Side-chain changes in a minibinder against A7TQS6

A tyrosine on a strand, flanked by leucines and charged side chains, marks the site on the target, the protein with UniProt accession A7TQS6. The binder is a helical design of 100 residues. All structures and outcomes here are computed predictions, not measurements.

Target sequence: MNEDGSVCNKILIAFQDNDQIANLKESVLGEVFRLDKANTNHDENIIKGLTWSTKYYEVRYDLYVDTFDDFEEWCKDLISSEYDDLREVLSGIIVIDSYTMEKDKIDQNKLLGQLGSVLQDKFFVFMNTNKDISQDVIDELNDDNSMQLTSDSGNSVEIINYHNVSNLKLNQYNEKIGFERVREIIDTCEWSGGHRVQTVEAKADSTDVDLESVFNRLKEARLKYLEIEDEDEREQFALEISNEFAEFLQ

Starting binder sequence: MSTEELLEELQRLWEEARSLDDPEKFRELLERMLELAQEAMELAENTEDPELREEFREAMENLIYFIQIAIDAVDNGDLLNAKNNLMTIHLLMEAHENLF

A model of the two together, with the target as the first chain:
């Protein structure tokens, strides 16, 4: 209300319409967005005024819950120019559907590549509900998509298995998987604004005055780093800060 | 009616429509929303700044497009698809509220 219409962060999450959609909605909204059953009405498709909190920041966002029949048609619409304004206002998109391994699908990888090129700095997650696709296959698909997309922009389209059939929390590259990977993507996404930062206390505690000064400098350096848009200036700034703290913390 | 009043009325109609299960009444609300979006586009022509005028016109053309899709879905008996398009309409109203 104070910043009426000032909640500028919006996430679109879309579920393929199937017999399990109610269970999938409950699971995904609960695990990713921490929405419990009392706060999630299965018929509610706009959930406003949510807070995304991490150790380092807080933002406000709205969650838009969509339903679709066919991913290819839905994705082609999303890519079309009629959706330019919709894509621009979103921080990112999550889709829940069964990934198809059939080779007569021309195909999902080409379609995901096209989507990545129009999303630019927005995240896109495809949460795959197909139990037959192993994590190693997912990792290879994501490697292929990364090679296609990063040649043009920094955007990544990522496929994440919904079902955790392995006992491992990490893939073969020591990367998070499943819901924890989805939350990590959101933690690090390009929010439109409204960061509130709160620092967790340091664990090393031998001289309070010196440590407090170091933490204040680290916080200041982090904020300045995030403000620098030019990549060369950003890298130079990071190097200067690293050298400063190496000297300071000896 | 001012553009701000048009937005408020669009939002009110949208809120009413999302709770309706009667296809005929739902369609009537969509038609009223269409009329308001068309009126807003006509008022946008009074905007003196050419860049803002063009931006407002394009936003209203886009909004009209999705309202028409929702109406078409109702006419095809696909009320679920029509209600899903209400979400897109709302998102676009939120994305462009500063133009009103």
């Amino acid at each position: 209300m104070n910043e009426d219409g000032s909640v500028c962060n919006k996430i679109l999450i879309a579920f393929q319409d199937n017999d399990q959609i109610a269970n999938l909605k409950e699971s995904v909204l609960g695990e990713v967005f921490r929405l419990d059953k009392a706060n999630t009405n299965h018929d509610e498709n706009i959930i406003k005024g949510l807070t995304w909190s991490t150790k380092y920041y807080e933002v406000r966002y709205d969650l838009y819950v969509d339903t679709f029949d066919d991913f290819e048609e839905w994705c082609k619409d999303l890519i079309s120019s009629e959706y330019d304004d919709l894509r621009e206002v979103l921080s990112g998109i999550i889709v829940i559907d069964s990934y198809t391994m059939e080779k007569d699908k021309i195909d999902q990888n080409k379609l995901l590549g096209q989507l990545g090129s129009v999303l630019q700095d927005k995240f896109f997650v495809f949460m795959n509900t197909n139990k037959d696709i192993s994590q190693d296959v997912i990792d290879e698909l994501n490697d292929d998509n990364s090679m296609q997309l990063t040649s043009d922009s920094g955007n990544s389209v990522e496929i994440i298995n919904y079902h955790n059939v392995s006992n491992l929390k990490l893939n073969q590259y020591n990367e998070k998987i499943g819901f924890e990977r989805v939350r990590e993507i959101i933690d690090t996404c390009e929010w439109s604004g409204g960061h509130r930062v709160q620092t967790v206390e340091a664990k090393a505690d031998s001289t309070d005055v010196d440590l407090e000064s170091v933490f204040n400098r680290l916080k200041e350096a982090r904020l300045k780093y995030l403000e620098i848009e030019d990549e060369d200036e950003r890298e130079q700034f990071a190097l200067e800060i690293s050298n400063e703290f190496a000297e300071f913390l000896q | 009616m001012s553009t701000e009043e048009l937005l408020e009325e669009l939002q009110r109609l949208w809120e009413e429509a999302r709770s309706l299960d009667d296809p005929e009444k739902f369609r009537e609300l969509l038609e009223r929303m269409l009329e308001l979006a068309q009126e807003a586009m006509e008022l946008a022509e009074n905007t003196e700044d050419p860049e803002l005028r063009e931006e407002f016109r394009e936003a209203m053309e886009n909004l009209i497009y999705f309202i028409q899709i929702a109406i078409d879905a109702v006419d095809n008996g696909d009320l679920l698809n029509a209600k899903n398009n209400l979400m897109t309409i709302h998102l676009l109203m939120e994305a462009h509220e500063n133009l009103f």

Each mutant is made from, and compared with, the best binder so far, called the template. All mutations are in the binder.

Problem. What does p.Met87His do in helix 4?

Solution. The modelled interaction gets much weaker, and the template stays. Met87 lies against the target's Leu12, Tyr64, Val65 and Asp66, whereas the histidine mutant cannot be placed reliably. A polar ring probably suits this strand surface less than a flexible, nonpolar chain.

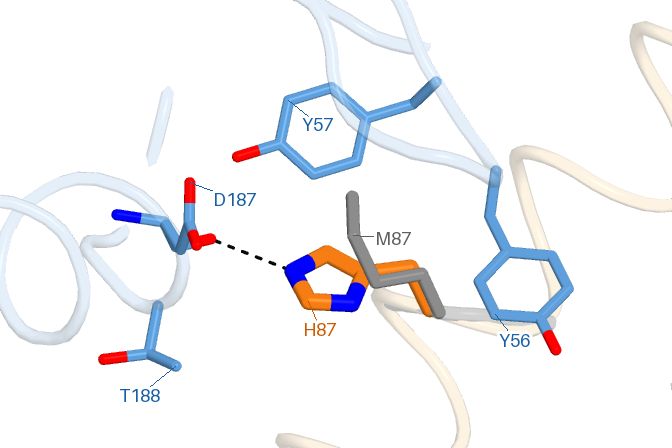
The mutation p.Met87His, with the old binder overlaid on the new pose, shows the old side chain in gray, the new in orange, and target Tyr56, Tyr57, Asp187 and Thr188 in blue. The close-ups each come from a single predicted structure, whose polar contacts are dashed; the text counts only contacts that most of the models share.

Problem. How does p.Ile69Phe, in helix 3, fare?

Solution. It scores level with the template and is not kept. Neither side chain touches the target consistently, so the extra nonpolar bulk seems to find no partner.

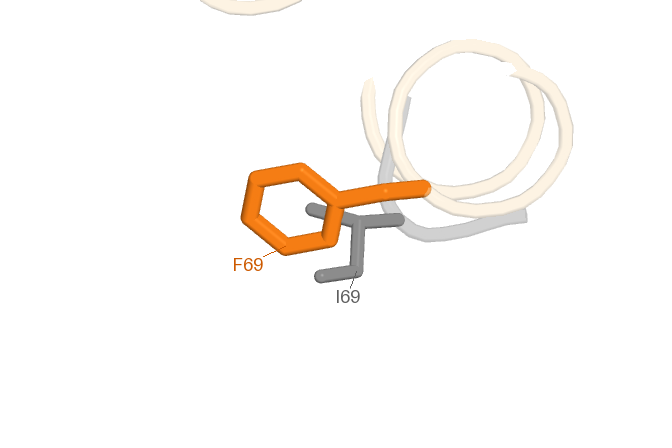
The site of p.Ile69Phe has no target residue near enough to draw.

Problem. What about p.Ile69His?

Solution. It is predicted to be harmless but no help, and the template stands. Histidine also finds no lasting contact, and small shifts around binder Leu80 and Met87 bring no net change.

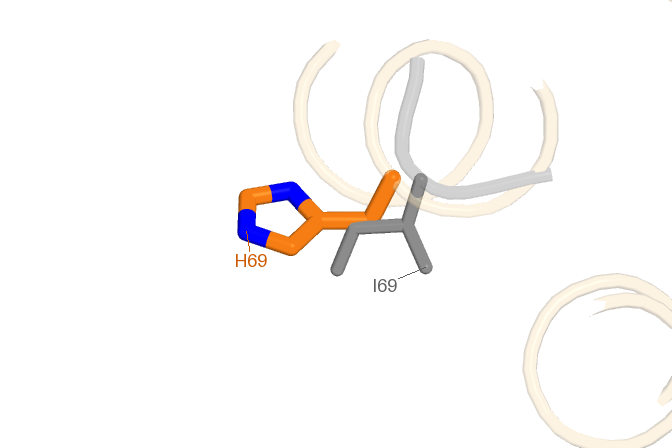
The mutation p.Ile69His appears with no target residue in drawing range.

Problem. And p.Ile69Arg?

Solution. This mutant is expected to be a much stronger binder and becomes the template. Where isoleucine has no stable partner, Arg69 forms a salt bridge with target Asp77 and a hydrogen bond with target Tyr83. Reach combined with positive charge probably explains why arginine helps where phenylalanine and histidine do not.

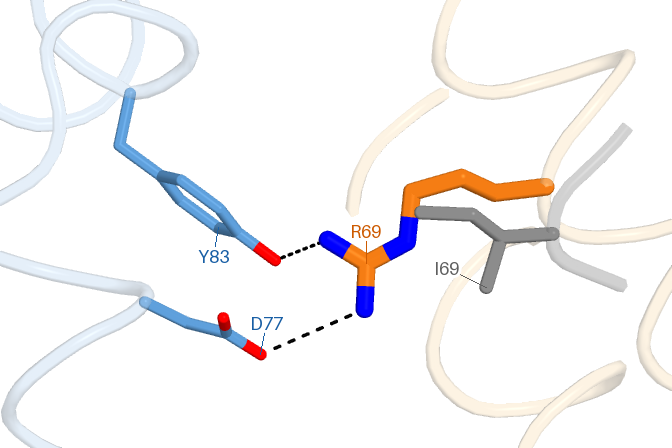
The mutation p.Ile69Arg is shown with target Asp77 and Tyr83.

Problem. What follows from p.Asn84His + p.Thr88Trp, both in helix 4?

Solution. The modelled interaction gets stronger, and both are carried forward. Thr88 touches only target Leu86, while the broad ring of Trp88 also reaches Leu12, Leu78 and Tyr83. Position 84 trades hydrogen bonds to target Asp66 and the Thr67 backbone for packing against Thr67. Filling a hydrophobic hollow is a plausible cause, but neither mutation is tested alone.

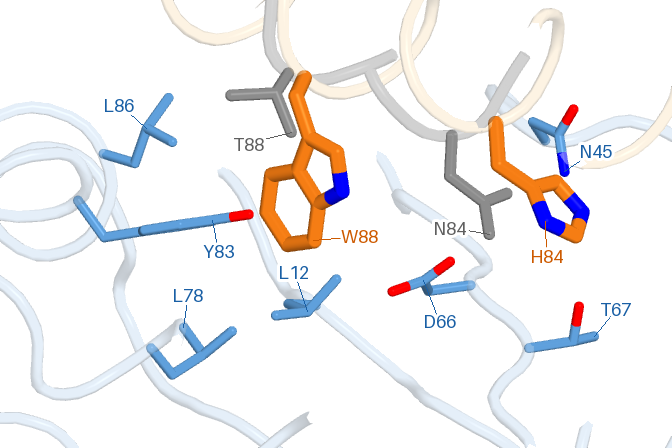
The pair p.Asn84His + p.Thr88Trp appears with target Leu12, Asn45, Asp66, Thr67, Leu78, Tyr83 and Leu86.

Problem. How does p.Met87Phe + p.Ala95Met, in the same helix, compare?

Solution. It scores far below the template and is dropped. Phe87 keeps methionine's contacts with target Ile46, Tyr64 and Asp66, exchanging Asn45 for Leu12. Met95 extends from target Val89 to Asp85 and Leu86. Meanwhile, binder His90 loses its packing against target Lys48 and Tyr64, as does binder Glu94 against Lys10. The added bulk may displace the helix, though the blame cannot be assigned to either mutation.

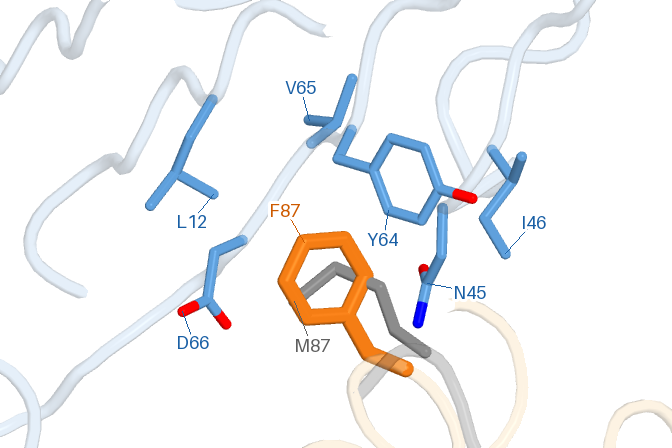
The mutation p.Met87Phe is drawn with target Leu12, Asn45, Ile46, Tyr64, Val65 and Asp66.

Problem. What happens with p.Tyr65Val + p.Trp88Tyr, in helices 3 and 4?

Solution. The pair is predicted to be harmful and is not kept. Val65 still touches target Glu82, but binder Asn62 loses its hydrogen bond to that residue's backbone. Tyr88 gains hydrogen bonds to target Asp66 and Trp74 while giving up Leu12 and Leu78. Either smaller side chain could account for the loss.

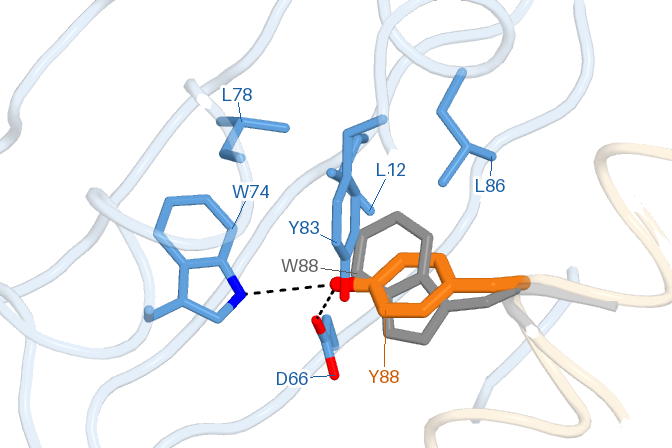
The mutation p.Trp88Tyr is shown with target Leu12, Asp66, Trp74, Leu78, Tyr83 and Leu86.

Problem. What is the effect of p.His96Tyr, late in helix 4?

Solution. It is predicted to be helpful and joins the template. Tyr96 preserves histidine's hydrogen bond to target Asp85 and also rests against that residue, while binder Phe66 regains contact with target Glu82. The larger ring probably fits this acidic edge more closely.

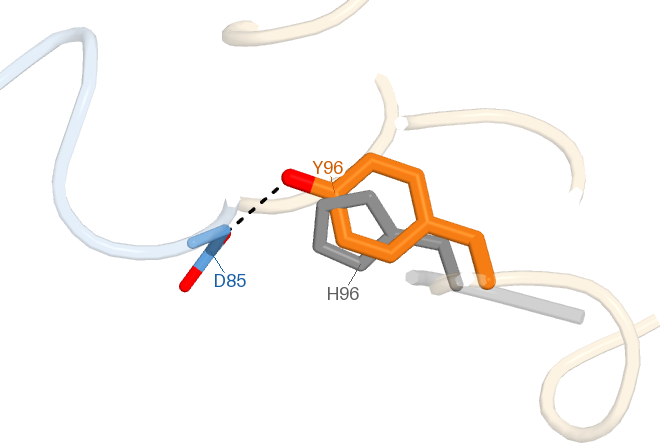
The mutation p.His96Tyr appears beside target Asp85.

Problem. How does the neighbouring p.Ala95Phe fare?

Solution. The modelled interaction is essentially unchanged, so alanine stays. Phe95 adds target Asp85 and Glu88 to the existing Val89 contact. Laying a nonpolar ring against acidic side chains may offer little.

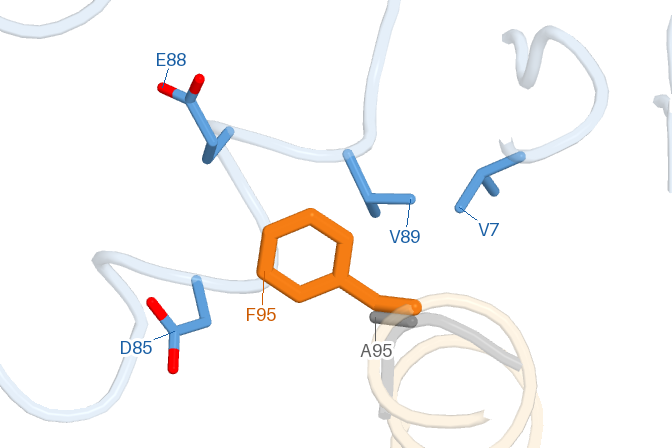
The mutation p.Ala95Phe is drawn with target Val7, Asp85, Glu88 and Val89.

Problem. What does p.Tyr65Asn do in helix 3?

Solution. The mutant is expected to be a weaker binder and is set aside. Asn65 hydrogen-bonds to target Glu82 instead of packing against it, and binder Asn62 again loses its bond to the Glu82 backbone. An exposed hydrogen bond, competing with water, probably cannot replace the ring's broad contact. The earlier valine mutant fits that reading.

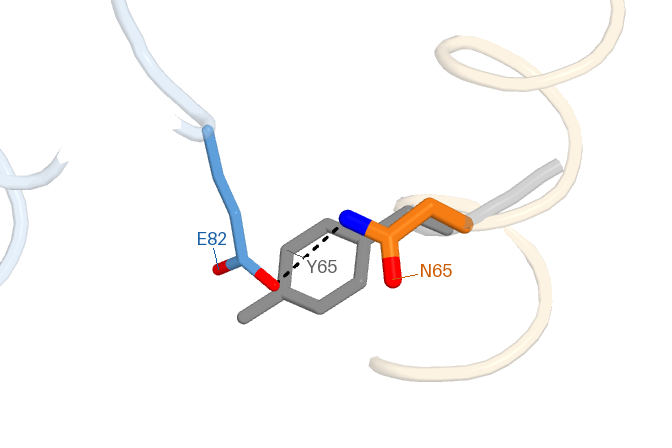
The mutation p.Tyr65Asn appears beside target Glu82.

Problem. What comes of p.Ala95Ile in helix 4?

Solution. It scores slightly above the template and replaces it. Ile95 keeps target Val89 and adds Leu86. The small gain may come from extending nonpolar contact without leaning on the acidic residues that phenylalanine and methionine reach.

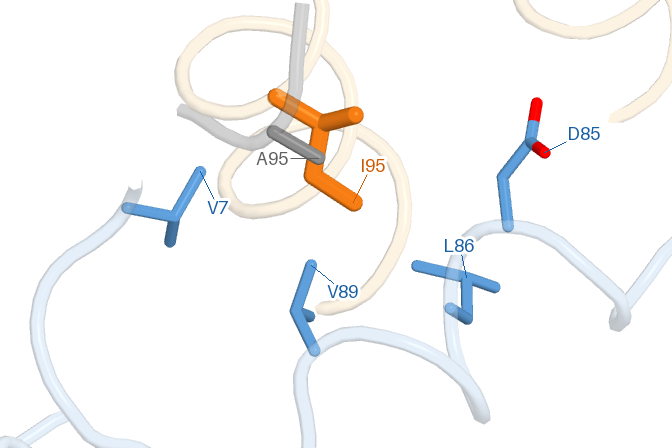
The mutation p.Ala95Ile is shown with target Val7, Asp85, Leu86 and Val89.

Problem. How does p.Leu91Tyr, one turn earlier, compare?

Solution. The modelled interaction gets weaker, so leucine remains. Tyr91 retains leucine's contacts with target Lys10, Tyr64, Leu86 and Val89, adding Leu90 and a hydrogen bond to the Leu86 backbone. These contacts do not explain the loss, though crowding is a possibility.

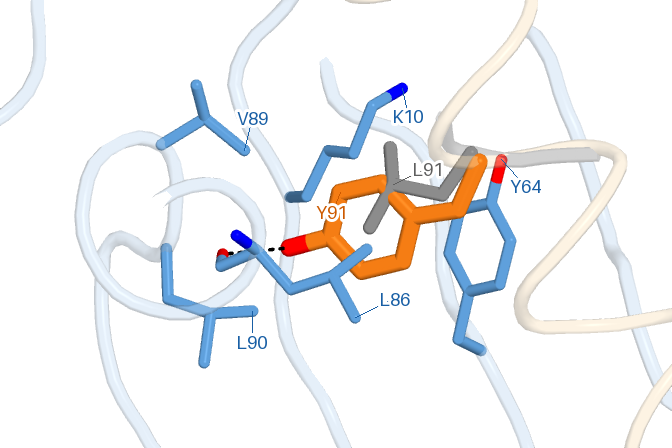
The mutation p.Leu91Tyr is drawn with target Lys10, Tyr64, Leu86, Val89 and Leu90.

Problem. What about p.Leu80Trp, early in helix 4?

Solution. It is predicted to be neutral and is not adopted. Leu80 only grazes target Asp17, whereas Trp80 lies against target Thr67 and Phe68. Extra contact at this rim apparently counts for little.

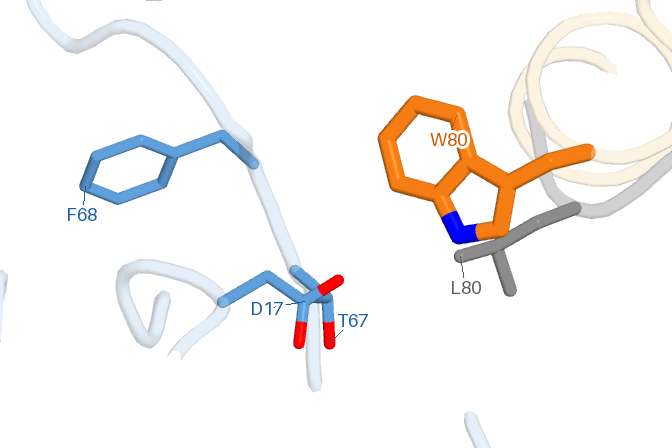
The mutation p.Leu80Trp appears with target Asp17, Thr67 and Phe68.

Problem. What does p.Trp88Tyr do alone?

Solution. It scores about the same as the template, which keeps tryptophan. Tyr88 holds on to target Tyr83 and Leu86 and loses Leu12, but touches and hydrogen-bonds to Asp66, perhaps in compensation. This points to p.Tyr65Val as the harmful half of the earlier pair, although the template has since changed.

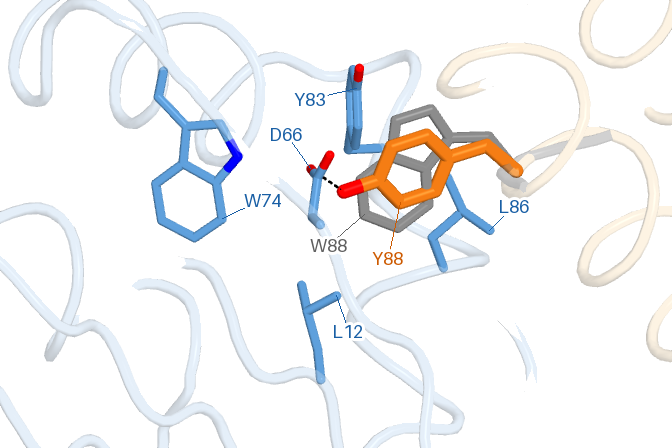
The mutation p.Trp88Tyr is shown with target Leu12, Asp66, Trp74, Tyr83 and Leu86.

The best design of the series carries p.Ile69Arg + p.Asn84His + p.Thr88Trp + p.Ala95Ile + p.His96Tyr. Its interface is modelled with confidence, and it is expected to be a much stronger binder than the start.

Final binder sequence: MSTEELLEELQRLWEEARSLDDPEKFRELLERMLELAQEAMELAENTEDPELREEFREAMENLIYFIQRAIDAVDNGDLLNAKHNLMWIHLLMEIYENLF

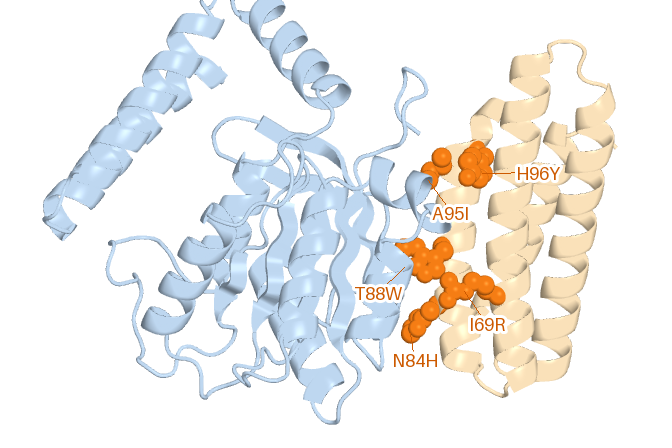
The final complex shows the target in pale blue and the binder in pale orange, with side chains that differ from the start as orange spheres.

The predictions favor a binder whose helix 4 covers the target's Leu12, Tyr64, Tyr83, Leu86 and Val89 with well-fitted, largely nonpolar side chains. That means flexible methionine at 87, tryptophan or tyrosine at 88, leucine at 91 and, by a small margin, isoleucine at 95. Around this core, they favor arginine at 69 to reach target Asp77, and tyrosines at 65 and 96 against target Glu82 and Asp85. Binder Glu94 forms salt bridges with target Lys10 and Lys48, though no mutant tests it.

They disfavor histidine at binder position 87, phenylalanine there combined with methionine at 95, tyrosine at 91, and asparagine or probably valine at 65. Larger rings at 69, 80 or 95 bring no predicted benefit, so matching the local shape and charge appears to matter more than adding contacts.